User: How does a binder cover a site that mixes greasy helical side chains, polar groups and the hydrogen-bonding edge of a strand? The target is a STAS/SEC14 domain-containing protein from Cystobacterineae, and the binder is a nanobody.

Target sequence: MAGQPLYTSDHIDIRHEADEGWLYVDWKGYQSVEMVKAGCEEMLRQLTRLGLAKVLNDNTHVTGIWVGAAAWLASSWFPRMRNAGMRHFAWIQSPARLSYVSATTTVQQMDPEMAVLFDDAEAARAWLRAQP

Starting nanobody: QWQLVESGGGLVQAGGSLRLSCTASGFTSDIYDVGWYRQTAGNEREWVAFIFRKGSIVYADSVKGRFTISRDNAKNTVYLQMNSLKPEDTAVYYCAAFAFEGGVLRAYWGQGTPVTVSS

Folding the sequences together gives this model.
Amino acid sequence: MAGQPLYTSDHIDIRHEADEGWLYVDWKGYQSVEMVKAGCEEMLRQLTRLGLAKVLNDNTHVTGIWVGAAAWLASSWFPRMRNAGMRHFAWIQSPARLSYVSATTTVQQMDPEMAVLFDDAEAARAWLRAQP
Amino acid sequence: QWQLVESGGGLVQAGGSLRLSCTASGFTSDIYDVGWYRQTAGNEREWVAFIFRKGSIVYADSVKGRFTISRDNAKNTVYLQMNSLKPEDTAVYYCAAFAFEGGVLRAYWGQGTPVTVSS
């Protein structure tokens, strides 16, 4: 395994990829609004505890439309991540999945520098490595 | 340079219909997804409907059964047919085109077309 497991559940895994210096987040399968909020609060807890500035958020295997969380993510959670020290958030999407609509709805409600969306995991990793 | 122009907005009585158009020009790729959004003063833009480049379609719960999104590729135009309109549908309506360029999402927005639904 490429990183240290920090949190494991049926719907989200969080790892510290220490060699890369970031939090890697793997969301798994169907996500309700409540599951999104719970997973995001755990991400905030781990980021804060470890003092990390970089997050690699992986939605490749996410299903469903969780657009009901978009306003909360944009107006509450992302600002709290920023206040906790997050500077770079790379967000991997599969454009063939309906969850892509939920992500685009979230990012259009916030500062465009808050998150960068990718359709390729290697592009996301390369971009994140290049950040200070 | 990408340009998106919305049209078809106006004043309509509750229960009425309007058809909005979103016409794109200047695209270097024929591959993009389109979303419709709406905004009232002092609020964030609310997602309304989305059509993927391959033709799948999704709607917000608040408009399901009343609104229909469609695409005419020959005219580079996406339509939003709005039926059974309610005063709550009053907003400025925006279309947005989304494409991954160099692996990164790019979003392009129109100027908006106002819709007023009177009781």

Model: It has to bury nonpolar surface while giving polar groups partners. Initially, binder W47, F50 and F52 gather around helical target V101, while the CDR3 loop follows target L117 to D119. All structures and binding outcomes here are computed, and none has been measured. Numbering runs sequentially along each chain, without an antibody scheme, and mutations always refer to the binder.

User: D33 grazes target Y100, while L105 touches target Y100 and L117 and hydrogen-bonds to the latter's backbone. Do D33→W and L105→W loosen the hold?

Model: Yes, the predicted hold is far weaker, and no reliable pose emerges. Two bulky indoles may crowd the interface, but neither can be blamed alone.

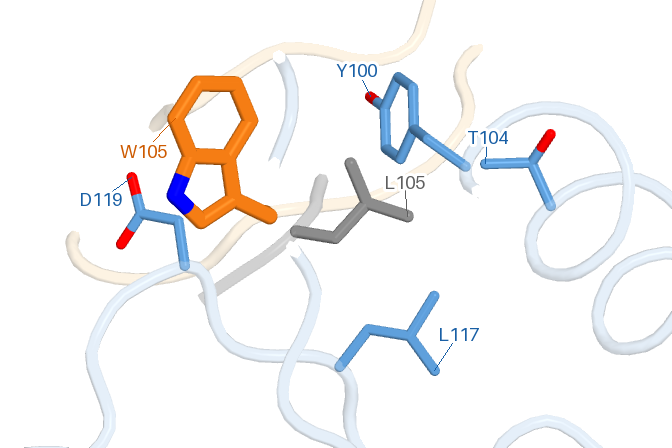
L105→W, laid onto the earlier pose, with the old side chain gray, the new one orange, and target Y100, T104, L117 and D119 blue. In every panel, a dashed line is a polar contact in that particular model; the text goes by what most predictions agree on, which may be fewer bonds.

User: Do S29→N, I57→T and L105→Y weaken or strengthen binding? Only the leucine has steady contacts, with target Y100 and L117.

Model: They greatly weaken predicted binding, again leaving the pose uncertain. Both variants so far replace L105, hinting that its shape matters.

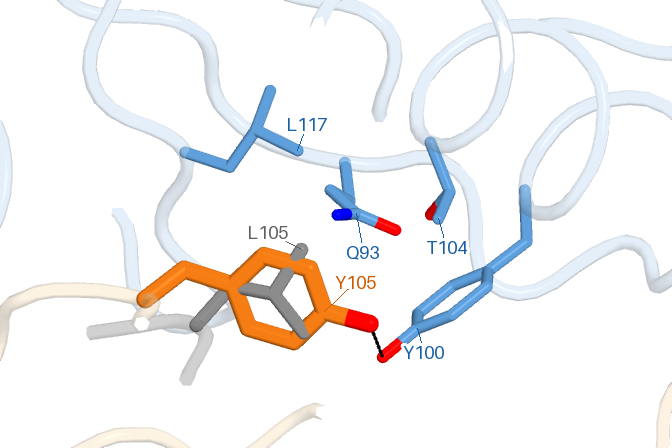
L105→Y with target Q93, Y100, T104 and L117.

User: Label F52→M, G103→N and L105→V: beneficial, detrimental or neutral? F52 rests against target L98, Y100 and V101; the other two make backbone bonds to target D119 and L117.

Model: Strongly detrimental in the prediction, with no dependable pose. Leucine may fit better than either larger or smaller residues, though accompanying mutations cloud every comparison.

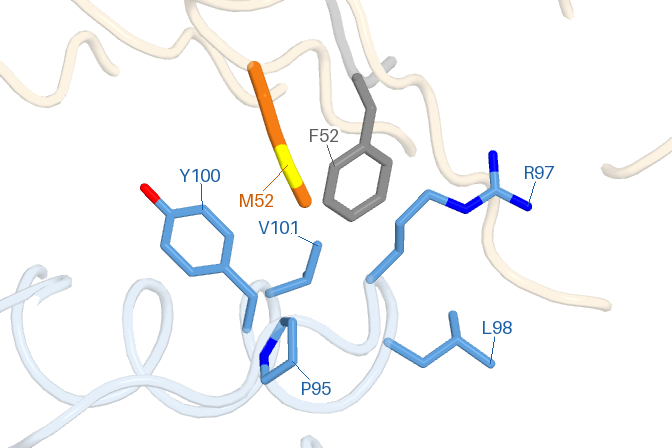
F52→M with target R97, L98, Y100 and V101.

User: Report the expected outcome of D30→S and I57→T, where neither original residue steadily touches the target.

Model: Likely much improved over the start, so this becomes the running best. Neither new residue makes steady contact, so the contacts don't explain the gain.

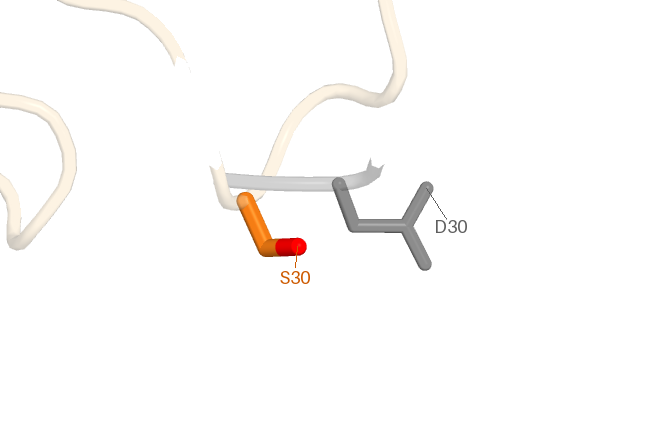
D30→S, with no target residue near enough to draw.

User: V104 leans on target F118, and R106 has no steady partner. With V104→P and R106→Q, is binding less or more avid?

Model: Less avid, as modelled. Proline touches target V116 and F118, and binder F100 reaches target L117, but binder G103 loses its backbone bond to target D119. That loss or the removed charge could contribute.

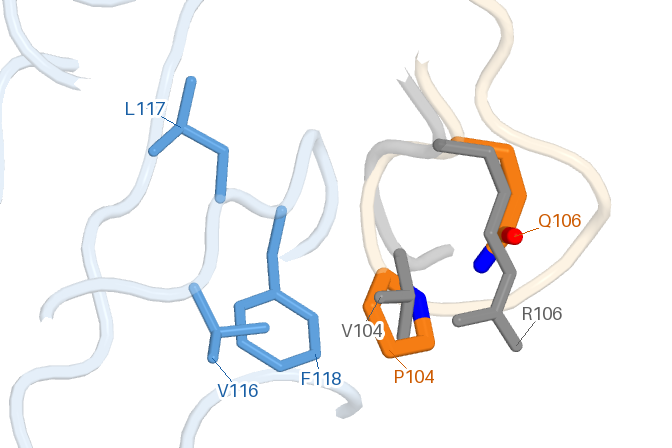
V104→P and R106→Q with target V116, L117 and F118.

User: F98 touches target T104, and V104 target F118. Give me a call on F98→Q with V104→R: keep, cut or indifferent?

Model: Cut; predicted binding worsens sharply. Glutamine hydrogen-bonds to target Y100, T104 and Q108, and arginine touches target V116 and F118, while binder Y37 leaves target Q108. The new bonds may not repay the cost of stripping water from a polar group.

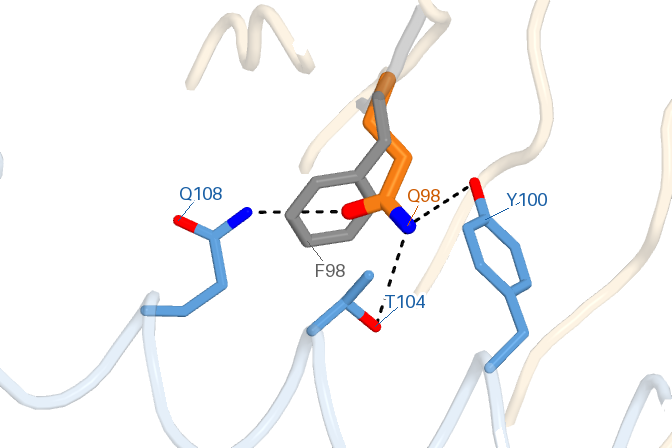
F98→Q with target Y100, T104 and Q108.

User: In CDR2, R53 brushes target Y100 and K54 has no steady contact; in CDR3, V104 meets target F118. Do R53→K, K54→D and V104→P reduce the hold?

Model: No, the computed hold becomes firmer, and all three carry forward. Binder D54 forms a salt bridge with target R97, while binder K53 has no steady partner. Proline again adds target V116, and the backbone bond to target D119 goes. Reversing the charge near an arginine plausibly helps, though that mutation isn't isolated.

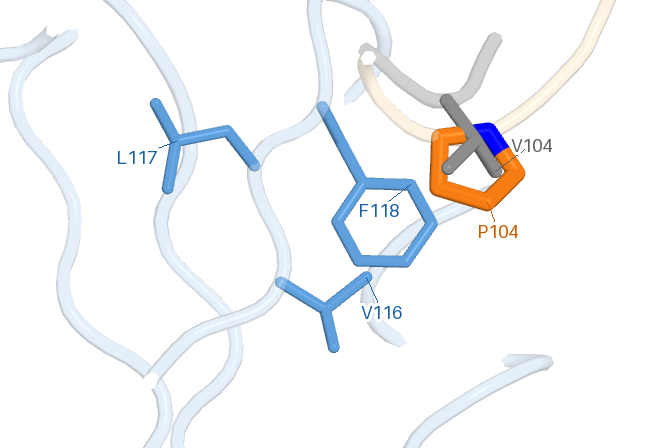
V104→P with target V116, L117 and F118.

User: S56 now hydrogen-bonds to target R97, and P104 covers target V116 and F118. Do S56→T and P104→I weaken or strengthen binding?

Model: Neither; predicted binding is about level, so the running best stands. Both replacements preserve those contacts, and the backbone bond to target D119 returns without evident net benefit.

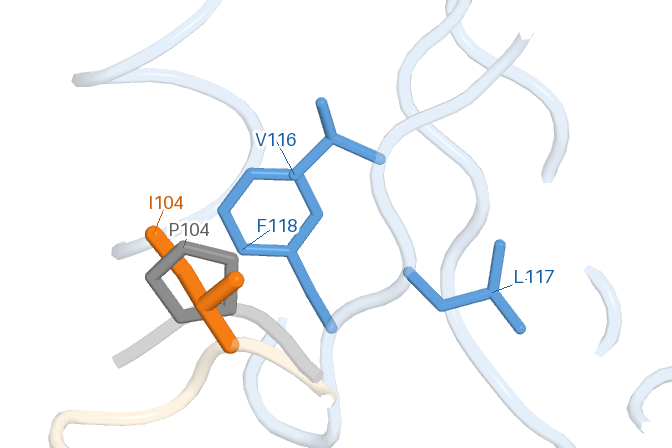
P104→I with target V116, L117 and F118.

User: Choose a label for F50→S, S56→D and F98→V. The rings cover target Y100 and V101, and target T104 and Q108, respectively; the serine bonds to target R97.

Model: Detrimental, by prediction. Aspartate gains a salt bridge to target R97, but the smaller residues only skim the helix, and binder R45 and W47 lose packing against target Q108 and V67. Lost aromatic coverage probably outweighs the added charge pair.

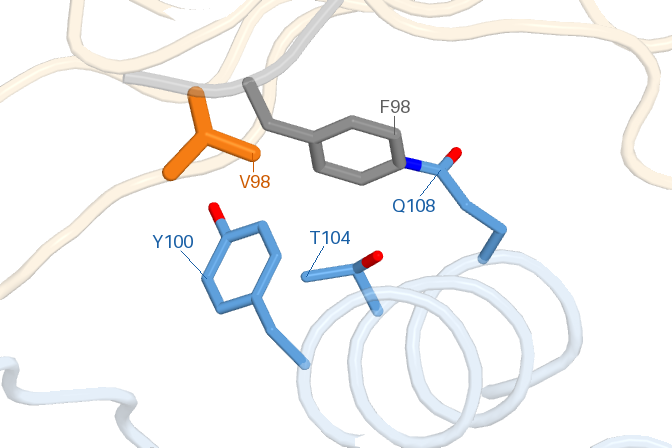
F98→V with target Y100, T104 and Q108.

User: D54 pairs with target R97, and V58 touches target L98. What is expected of D54→N with V58→Y?

Model: Binding is likely much impaired. Asparagine hydrogen-bonds to target R97, and tyrosine lies against target R97 and L98. Binder R45 gains a backbone bond to target Q109, while binder E44 leaves target A71. A neutral amide may substitute poorly for the charge, or the ring may shift the docking.

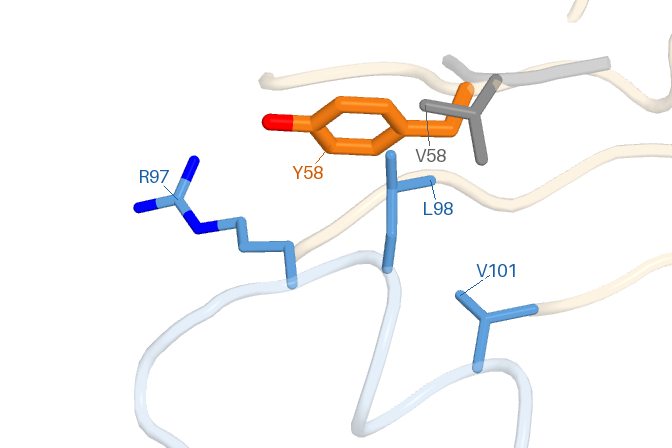
V58→Y with target R97, L98 and V101.

User: S29 has no steady contact, and P104 sits against target V116 and F118. Does the variant with S29→F and P104→V bind less or more avidly?

Model: More avidly in the model, making it the running best. Valine touches only target F118, binder G103 regains its bond to target D119, and binder F29 finds no steady partner. Backbone pairing may help, but it also returned with isoleucine without a gain, so the explanation is incomplete.

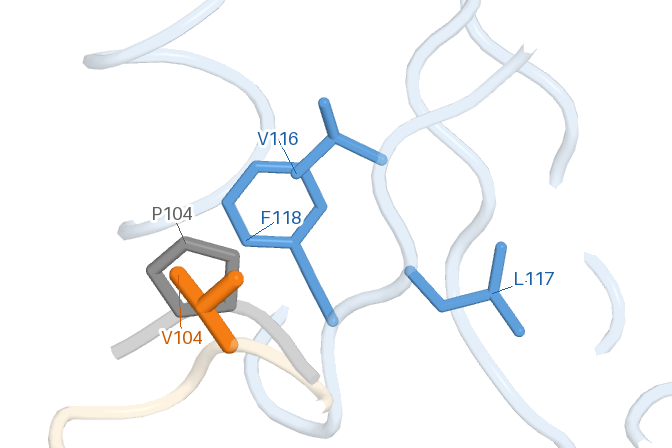
P104→V with target V116, L117 and F118.

User: Keep, cut or indifferent for D33→L and F100→Y? D33 now hydrogen-bonds to target Y100, and binder F100 nestles among target Q93, Y100, F118 and D119.

Model: Cut; computed binding falls steeply. Leucine touches target Y100 but cannot hydrogen-bond to it. The new tyrosine does, yet loses packing against target Q93 and Y100, and framework contacts rearrange. The original placement of polar and nonpolar groups seems to fit better.

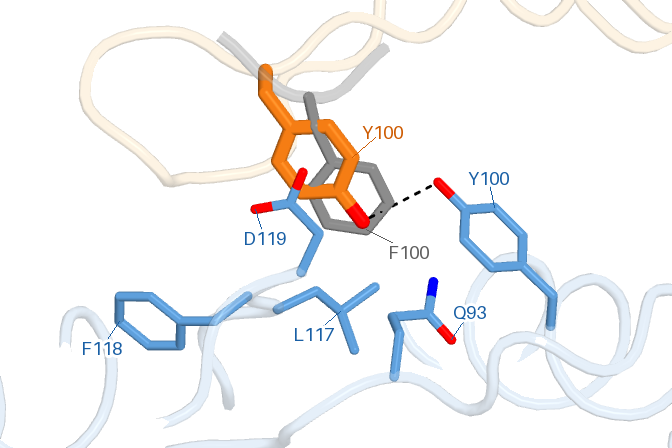
Binder F100→Y with target Q93, Y100, F118 and D119.

User: Do F29→L, S56→G and A107→E reduce the hold? Only the serine has a steady contact, its hydrogen bond to target R97.

Model: Yes, the predicted hold drops greatly. Glycine scarcely reaches target R97, the other two still lack steady partners, and framework contacts shift around target Q108 and Q109. Losing the hydroxyl may contribute, as may a floppier loop.

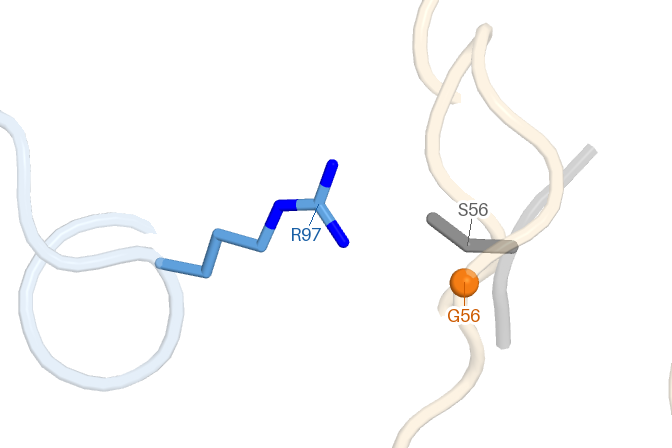
S56→G with target R97.

User: D54 and S56 both engage target R97. Do D54→V and S56→Q weaken or strengthen binding?

Model: They weaken modelled binding severely. Glutamine touches and hydrogen-bonds to target R97, but valine makes no steady contact. As with asparagine at 54, the missing salt bridge is a plausible cause.

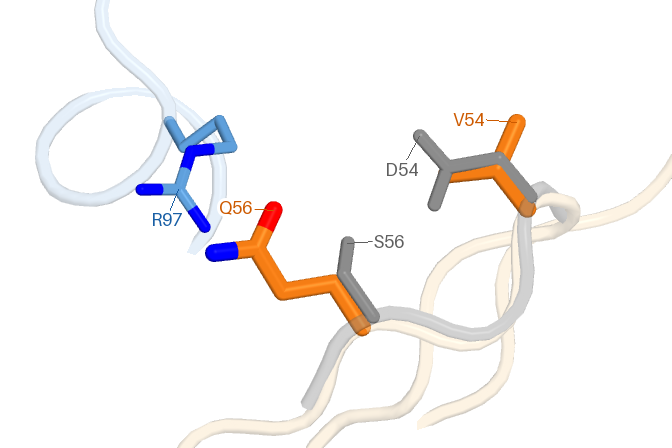
D54→V and S56→Q with target R97.

User: Which label fits F52→I with F100→I? The first ring now touches target R97 and Y100, the second target Q93, Y100, F118 and D119.

Model: Heavily detrimental, as predicted, with no trustworthy pose. Branched side chains probably cannot replace the broad rings around target Y100.

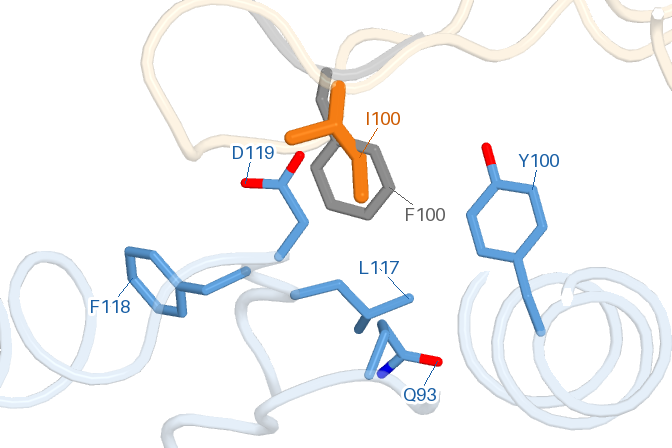
Binder F100→I with target Q93, Y100, F118 and D119.

User: Report the expectation for F52→Y, F98→M and F100→V, which change those same rings and the one against target T104 and Q108.

Model: Expected binding is far below the running best, and the pose is unresolved. Lost aromatic surface may again matter, though the three effects cannot be separated.

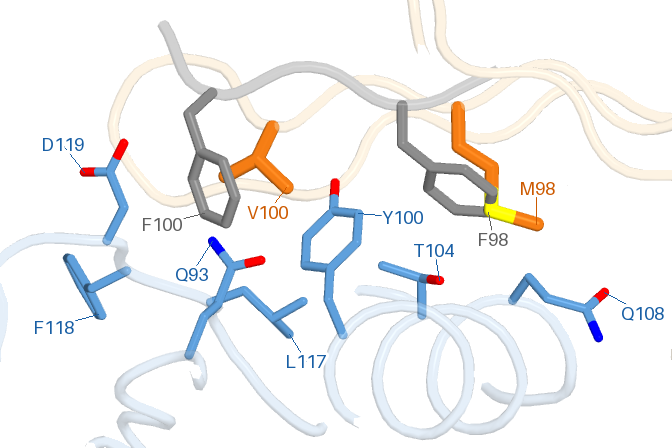
Binder F100→V and F98→M with target Y100, T104, Q108 and F118.

User: Which design ranks highest overall, and what does this target want?

Model: The best carries S29→F, D30→S, R53→K, K54→D and I57→T, with valine restored at 104. It has a confidently modelled interface and far better predicted binding than the start.

Its sequence: QWQLVESGGGLVQAGGSLRLSCTASGFTFSIYDVGWYRQTAGNEREWVAFIFKDGSTVYADSVKGRFTISRDNAKNTVYLQMNSLKPEDTAVYYCAAFAFEGGVLRAYWGQGTPVTVSS

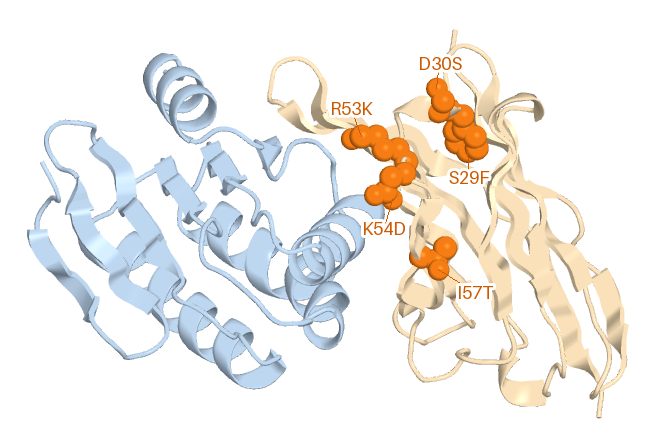
The final complex, with the target pale blue, the binder pale orange, and side chains differing from the start as orange spheres.

The predictions favor aromatic coverage of the target helix bearing Y100 to Q108, supplied by binder Y37 and W47 and phenylalanines at 50, 52, 98 and 100. They also favor well-placed polar partners: binder D33 for target Y100, and an aspartate at binder 54 plus a small hydroxyl residue at 56 for target R97. Along the strand, they favor binder G103 and L105 pairing with the backbone of target D119 and L117, and a compact nonpolar residue at binder 104 against target F118.

They disfavor variants that shrink the rings or make them more polar, remove the negative charge at binder 54, or resize binder L105, even where new hydrogen bonds appear. Binder F29, S30 and T57 accompany gains without steady target contacts. Because every variant combines mutations, each single-position preference remains an inference.